A binder at this site has two kinds of chemistry to satisfy. A β-strand offers backbone groups that need hydrogen-bond partners, while the neighbouring helices and loops mix hydrophobic side chains with charged ones. The target is a DNA-binding transcriptional regulator of the ArsR family from Micrococcaceae (possibly one domain of it), and the binder is a 122-residue nanobody. All structures and binding outcomes here are computational predictions, not experimental measurements.

Target sequence: MPERERSELVITDAQAIRAMAHRLRLEVIDELFASQTPATATELAHRFGGTPSAMSYHLRALEKWGFVQRSSGTDGTDQRERRWQATAQSVRVGEGVAASALLGSTLIEIQFGQVLDRINAAMRQVNLVGEKGSPSMFISTTKLKLSESQRKLFAEDYQTLVDKYRQLGEDSDQQASYLHTVFVPDDPGEVSTEDSPS

Starting nanobody: QVQLQESGGGLVQAGGSLRLSCAASGNTGGINIMGWYRQAPGKERELVAGINSGGILQYADSVKGRFTISRDNAKNTVYLQMNSLKPEDTAVYYCAVGESSPMGNTNNYDYWGQGTQVTVSS

This is the structural model for those sequences.
């Protein structure tokens, strides 16, 4: 069998950002790209809410933009729903997206709402299981004093680290963990002179 | 009824750069996806990069960070800027266009170019 090349989607247009800025669409993207496992609209609706009809609508919208595709059906029986899968192994927002379009969208608000929801669900699950020796979550805040060139190196190292573990787990049936990372300057006007051309 | 004209291939030293171009002409109004595929001797044709009309790009992991795809809709032309070239990038590069939306499936491309050779010497 031919081995497919691994690939990454890069979003460079504000309209595509607005198209994904919907709670259910983000949940579906996160799930399908993380799992790399095809799913039906019914399965996704059961997990993330909404009706199968509403989920199919969101999946078709995501298909139009190129985020998801129909899996090659094995038999296409009348009793089987279409299975949907990610079009690539990973997805990111490209460096060319205007900051005002990203900041002016509801995408950031929806994403942090989802992060809070996942934290609350994890806390409830730890309390219910109540079992020792099962660390499932950590939160940390760290201040880094980096020059502009060191920030670029850090971003590259961070992405390399994440890519390594994504690839190691791609065919695993282990329970997934979500990694949410925010790296922002403390004072946007402060710049290290190390990278200054003068 | 779409014709594709590729240009920009050739021989280059490792670490060098090339820029491929592919102009589409004819009945181009339905084109959504445009892409570059490559085929090395003894290997199957594989995606290098794709771009759709909605501004979503797709890059093979082997070229991400080194290659950049872009398009000029007014000219119906797709470009592939290839930087930091390696001998492993040696292949025939094919331009392709299609009306469908997923870019990583060769069956979604309705028209293919003749190919342009890229050779990267060590």
């Amino acid at each position: 069998m031919p081995e497919r090349e691994r690939s990454e989607l890069v979003i460079t247009d504000a309209q595509a950002i607005r198209a994904m800025a919907h709670r259910l669409r983000l949940e579906v993207i996160d799930e399908l790209f993380a799992s790399q496992t095809p799913a039906t609209a019914t399965e996704l609706a059961h997990r993330f809410g909404g009706t199968p009809s509403a989920m199919s609508y969101h999946l078709r919208a995501l298909e139009k933009w190129g985020f998801v595709q129909r899996s090659s059906g094995t038999d296409g029986t009348d009793q089987r729903e279409r299975r949907w899968q990610a079009t690539a192994q990973s997805v990111r927002v490209g460096e060319g997206v205007a900051a005002s379009a990203l900041l002016g969208s509801t995408l950031i608000e929806i994403q942090f709402g989802q992060v809070l929801d996942r934290i609350n669900a994890a806390m409830r699950q730890v309390n219910l299981v109540g079992e020792k020796g099962s660390p499932s979550m950590f939160i940390s805040t760290t201040k880094l004093k980096l020059s502009e060139s060191q920030r670029k190196l850090f971003a590259e190292d961070y992405q390399t680290l994440v890519d390594k573990y994504r690839q190691l787990g791609e065919d695993s049936d282990q329970q997934a963990s979500y990694l949410h990372t925010v790296f922002v300057p403390d004072d946007p006007g402060e710049v290290s002179t190390e990278d200054s051309p003068s | 009824q779409v014709q594709l004209q590729e240009s920009g291939g050739g021989l280059v030293q490792a670490g060098g750069s090339l820029r491929l171009s592919c102009a589409a002409s004819g009945n181009t109004g339905g084109i959504n996806i445009m892409g570059w595929y490559r085929q090395a001797p003894g290997k199957e044709r594989e995606l290098v990069a794709g771009i759709n009309s909605g501004g979503i790009l797709q890059y093979a992991d082997s070229v991400k960070g080194r290659f950049t795809i872009s398009r000029d809709n007014a000219k119906n032309t797709v470009y592939l800027q290839m930087n930091s070239l390696k001998p492993e990038d040696t292949a025939v590069y094919y331009c392709a266009v299609g009306e469908s939306s997923p870019m990583g499936n060769t069956n979604n491309y309705d028209y293919w170019g003749q190919g342009t050779q890229v050779t990267v010497s060590s």

Residues are numbered sequentially along each chain, not by an antibody scheme. In the starting model, CDR2 and the adjoining framework run along target residues R6 to T12, pairing backbone to backbone. CDR2 also reaches target A16, W65 and F67, and CDR3 meets target E63 and Q69. Each mutant is made from, and compared with, the best design so far, called the reference.

## Mutant 1: G54V and L57V

Both substitutions are in CDR2. Binder G54 only grazes target D13, A16 and W65, while L57 makes a backbone hydrogen bond with target V10 and rests against T12.

Predicted binding is greatly reduced, and the mutant has no reliable docked structure. Valine may be too bulky or conformationally restricted to replace the glycine, or too short to replace the leucine. The two effects cannot be separated.

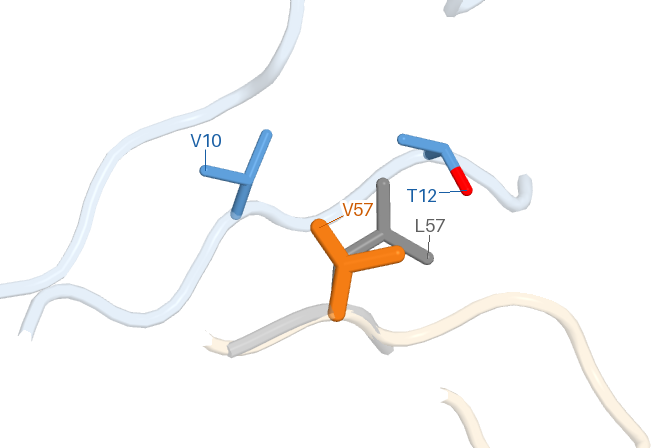
L57V overlaid on the reference pose near target V10 and T12, with the old side chain in gray, the new one in orange and target residues in blue. In every panel, a dashed line is a polar contact in that particular model; the discussion ignores those that don't recur across predictions.

## Mutant 2: I33A and Q58E

Binder I33, in CDR1, has no consistent contact with the target. Q58, in CDR2, hydrogen-bonds to target S7 and the backbone of T87, and packs against S7 and L9.

The pair is predicted to be strongly deleterious, with no dependable pose. Glutamate keeps the shape of glutamine but cannot donate a hydrogen bond, and it adds negative charge near target E8. Shortening I33 could also remove support from the binder's own loops.

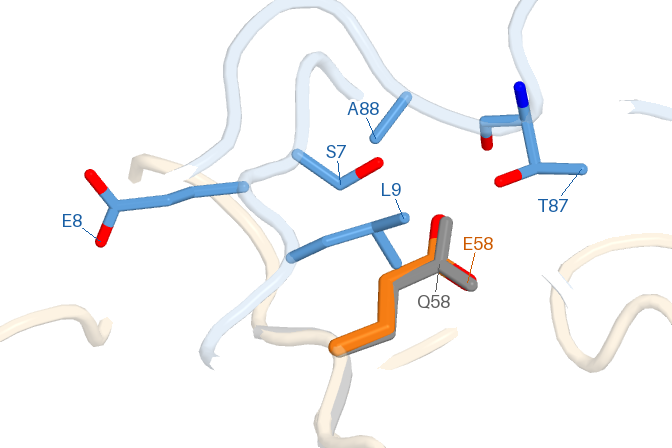
Q58E overlaid on the reference pose, with target S7, E8, L9, T87 and A88.

## Mutant 3: N52R and Y59A

In CDR2, N52 hydrogen-bonds to the backbone of target W65. Y59 pairs its backbone with target E8 and lays its side chain against V10.

Predicted binding is sharply reduced, and the complex cannot be modelled with confidence. Arginine may be too long to reproduce the asparagine's bond, and alanine removes nearly all the bulk at position 59. Either could be responsible.

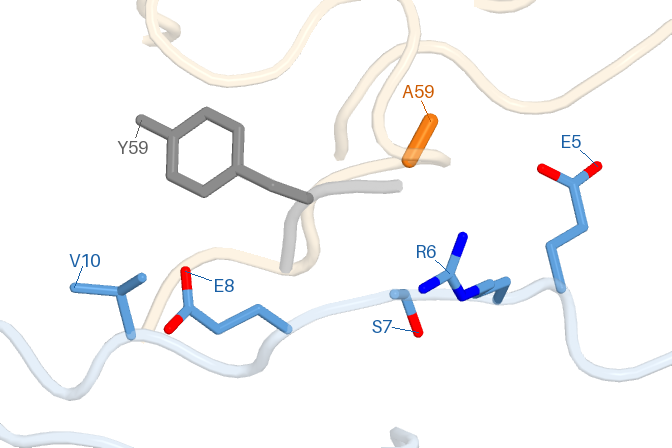
Y59A with target E5, R6, S7, E8 and V10.

## Mutant 4: Y59L

This substitution replaces only the tyrosine that pairs with target E8 and touches V10, using a smaller, aliphatic residue.

Predicted binding is improved, and the mutant becomes the reference. L59 keeps the backbone bond to E8 but no longer packs on V10, while binder P102 gains a contact with target T87. The aromatic ring is evidently dispensable. Leucine may let the paired strands settle more comfortably, though the contacts do not clearly account for the gain.

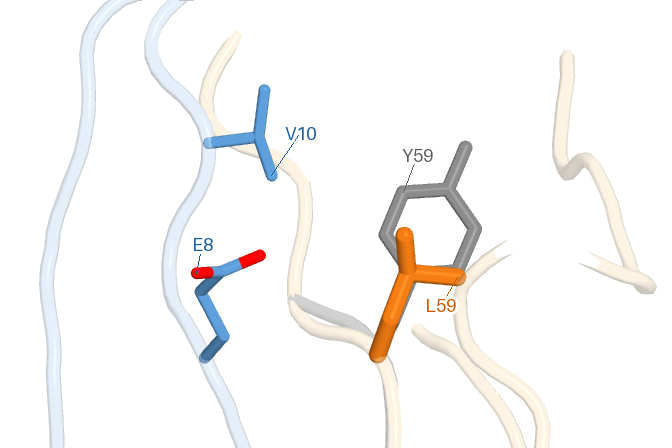
Y59L beside target E8 and V10.

## Mutant 5: L59W

Binder L59, whose contact is the backbone bond with target E8, is exchanged for the largest aromatic residue.

The substitution is predicted to be strongly deleterious. W59 retains the E8 bond and restores packing on target V10, so lost contacts do not explain the result. Since leucine also outperforms tyrosine, a large ring may simply fit poorly here, even when it touches more of the target.

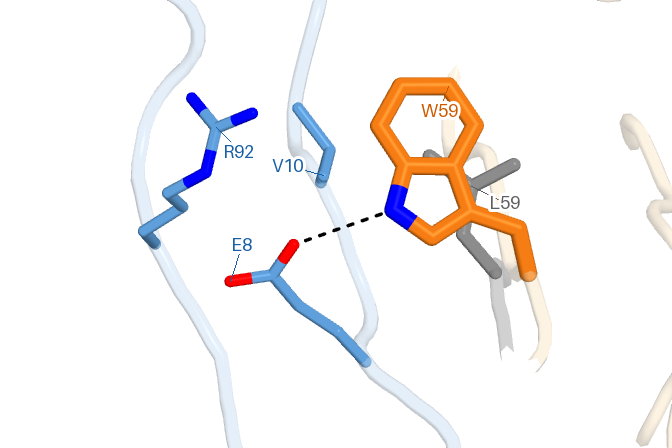
L59W with target E8, V10 and R92.

## Mutant 6: I56L

Binder I56, in CDR2, sits in a hydrophobic patch formed by target L9, A16, W65 and F67. Leucine has the same volume but branches one carbon farther from the backbone.

Predicted binding is essentially unchanged, and the reference keeps I56. L56 still touches L9 and F67 but trades A16 and W65 for I11 and G66. Elsewhere, binder L57 loses its packing on target V10, and binder K64 loses a salt bridge to target D163. The patch appears to accept either isomer.

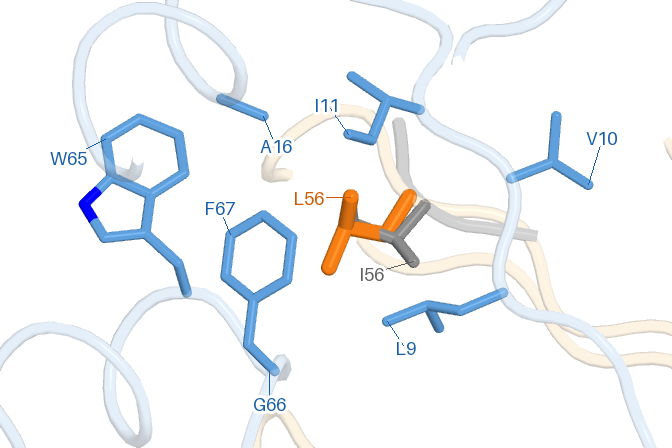
I56L among target L9, V10, I11, A16, W65, G66 and F67.

## Mutant 7: I56F and L57T

I56 occupies the hydrophobic patch, and its neighbour L57 pairs with the backbone of target V10 while packing on V10 and T12.

The result is a large reduction in predicted binding, without a trustworthy pose. A rigid phenyl ring may overfill a space that suits isoleucine and leucine, and threonine offers less hydrophobic surface at position 57. Neither substitution is tested alone.

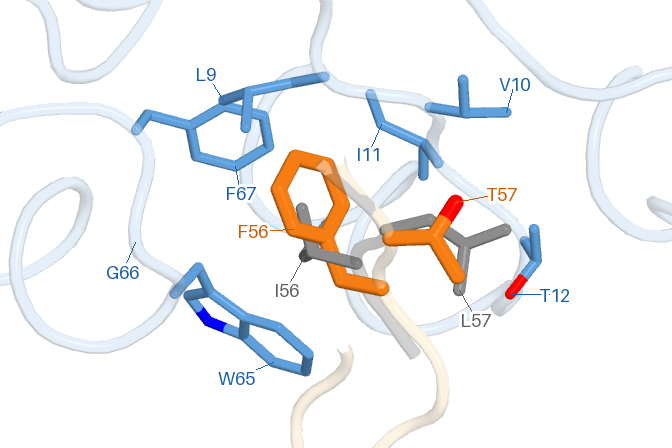
I56F and L57T overlaid on the reference pose, with target L9, V10, I11, T12, W65, G66 and F67.

## Mutant 8: L59S

A small polar residue replaces binder L59, the backbone partner of target E8.

Serine is predicted to be highly deleterious, and no convincing complex emerges. It could in principle make the same backbone bond, so the side chain seems to matter indirectly. Moderate hydrophobic bulk may support the binder's strand or shield its hydrogen bonds from water.

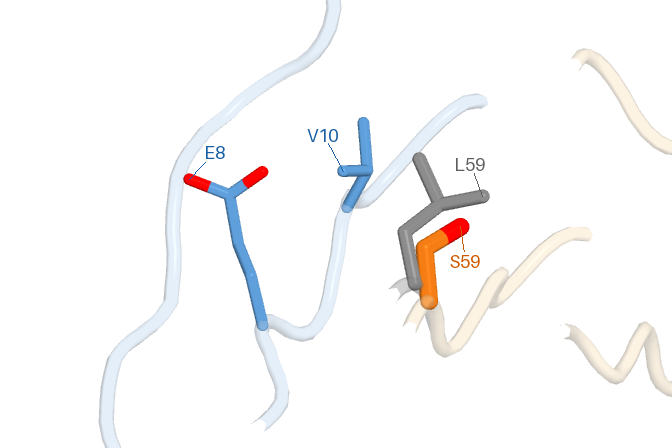
L59S next to target E8 and V10.

## Mutant 9: S100N and S101G

These substitutions are in CDR3. S100 makes no lasting target contact, and S101 hydrogen-bonds to the backbone of target E63.

Together they are predicted to be beneficial, and both pass into the reference. N100 packs against target K64, G101 forms a backbone-to-backbone bond with that same lysine, and binder P102 gains a contact with target E63. Glycine's flexibility may let the loop approach this helix end more closely, with asparagine adding surface, but the credit belongs to the pair.

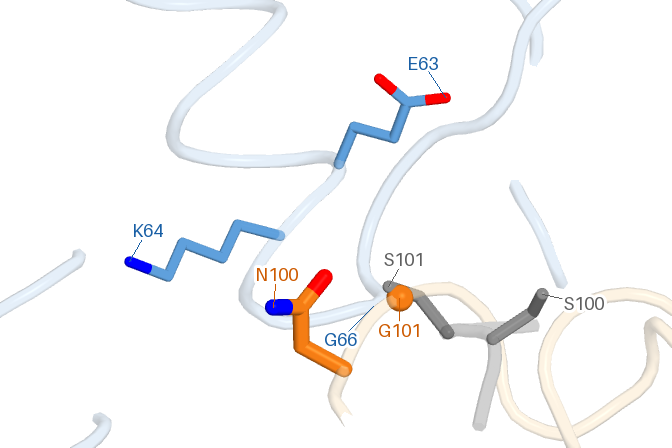
S100N and S101G near target E63, K64 and G66.

## Mutant 10: L57I and L59A

Binder L57 and L59 pair with the backbones of target V10 and E8, respectively, and L57 also packs on V10 and T12.

Predicted binding is greatly reduced. Both backbone bonds survive, and I57 still touches T12, but its packing on V10 is gone. Alanine may be too small at position 59, in line with the serine result, although β-branching at position 57 could contribute. Intact strand pairing alone does not appear sufficient.

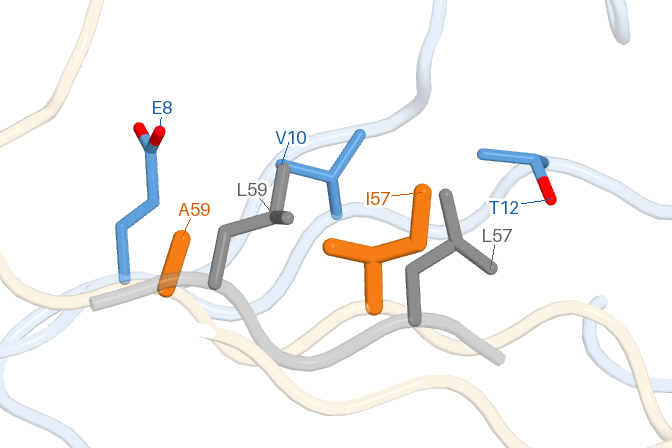
L57I and L59A along target E8, V10 and T12.

## Mutant 11: Q58R

Binder Q58 bridges two parts of the target, contacting S7 and L9 on the strand and the backbone of T87 in a loop. Arginine is longer and positively charged.

This single substitution is predicted to be strongly deleterious, and the pose becomes uncertain. Arginine probably cannot match the reach of glutamine's neutral amide, which both donates and accepts hydrogen bonds. That reading also fits the glutamate in mutant 2, though it was not tested alone.

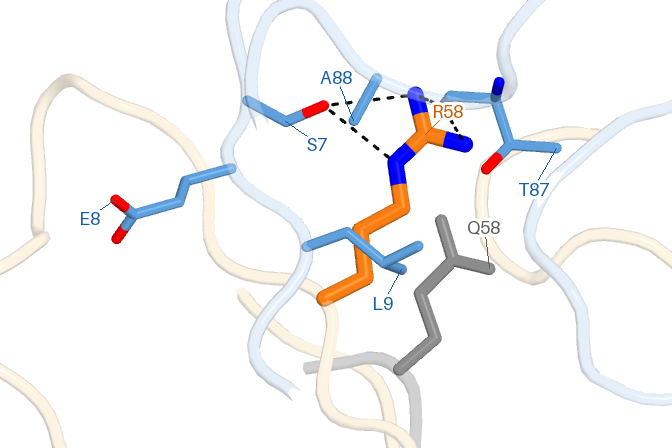
Q58R with target S7, E8, L9, T87 and A88.

## Mutant 12: I56L and N100D

In the current reference, binder I56 touches target A16, W65 and F67, and N100 lies against target K64.

Predicted binding is improved, making this mutant the reference. L56 contacts target L9, I11, G66 and F67, as it did before, and D100 stays against target K64. A negative charge beside that lysine is plausibly favourable, although no salt bridge is modelled. The earlier neutrality of I56L points toward N100D, but that test used a different CDR3, so the attribution is tentative.

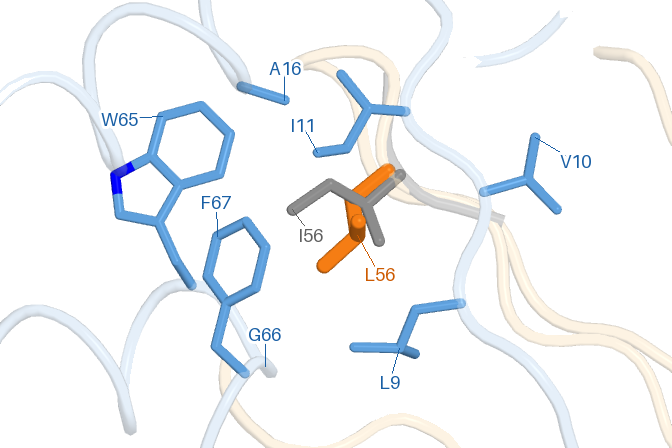
I56L surrounded by target L9, V10, I11, A16, W65, G66 and F67.

## Mutant 13: G101P

Binder G101 makes the CDR3 backbone bond with target K64. Proline puts a rigid ring in its place.

The substitution is predicted to be deleterious and is not kept. P101 packs on target W65 and G66, but the backbone bond disappears, along with the contacts of binder D100 with target K64 and P102 with target E63. Proline lacks a backbone NH and restricts the loop's shape, which probably costs more than its new packing repays.

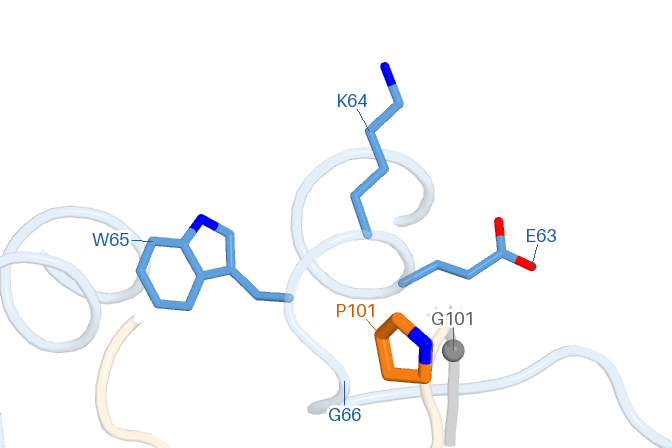
G101P with target E63, K64, W65 and G66, the reference binder overlaid on the mutant's pose.

## Mutant 14: L56P

Proline replaces binder L56, which lies against target L9, I11, G66 and F67.

Predicted binding is severely reduced. P56 touches L9, I11 and W65 but misses G66 and F67. Binder N52 and G55 lose their bonds to the backbones of target W65 and T12, and D100 leaves target K64. Binder K64 gains packing on target E8. The spread of losses suggests that proline distorts CDR2 as well as filling the patch less well.

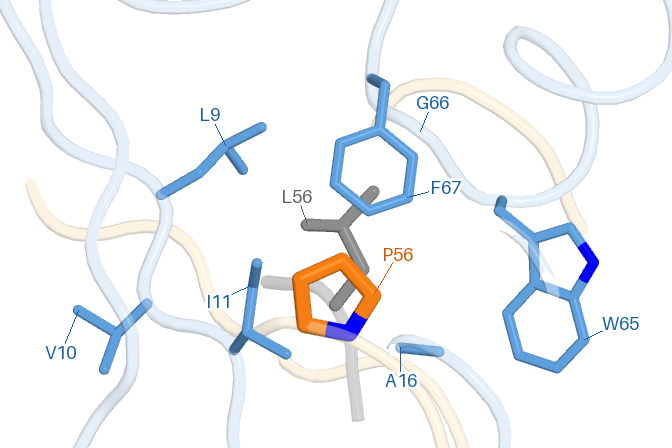
L56P among target L9, V10, I11, A16, W65, G66 and F67.

## Mutant 15: N52A

Binder N52 packs on target W65 and hydrogen-bonds to its backbone. Alanine removes the side-chain amide.

The change is predicted to be deleterious, so the reference keeps N52. A52 makes no steady target contact, presumably because a methyl group can neither reach W65 nor form the bond.

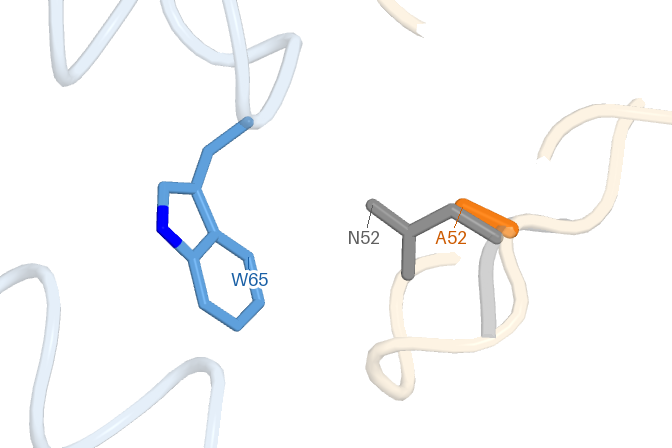
N52A beside target W65.

## The resulting design

The best design is mutant 12, which differs from the start by I56L, Y59L, S100D and S101G. Its predicted binding is greatly improved over the starting nanobody, and its interface is modelled with confidence.

Final nanobody: QVQLQESGGGLVQAGGSLRLSCAASGNTGGINIMGWYRQAPGKERELVAGINSGGLLQLADSVKGRFTISRDNAKNTVYLQMNSLKPEDTAVYYCAVGEDGPMGNTNNYDYWGQGTQVTVSS

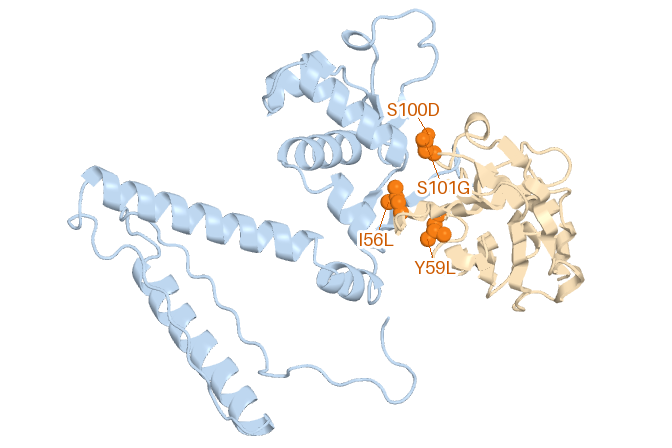
The final complex, with the target in pale blue, the binder in pale orange and side chains that differ from the start as orange spheres.

## What this target wants

The predictions favour an interface built on strand pairing, with binder G55, L57, L59 and D61 bonded to the backbones of target T12, V10, E8 and R6. Salt bridges from binder D61 to target R6 and binder K64 to target E8 accompany it, though neither binder position was varied.

Along this strand, the favoured side chains are leucine or isoleucine at 56 for the hydrophobic patch, glutamine at 58 to link target S7 and T87, and a medium-sized aliphatic residue, leucine, at 59. Asparagine at 52 holds the backbone of target W65. G54 and L57 are the safer choices at their positions, although their replacements were tested only in pairs. In CDR3, the models prefer D100 with a flexible G101 against target K64, and P102 packs alongside.

The predictions argue against proline at 56 or 101, arginine at 58, alanine at 52, and either very small residues or tryptophan at 59. Phenylalanine at 56, glutamate at 58 and arginine at 52 are also suspect, on the weaker evidence of double mutants.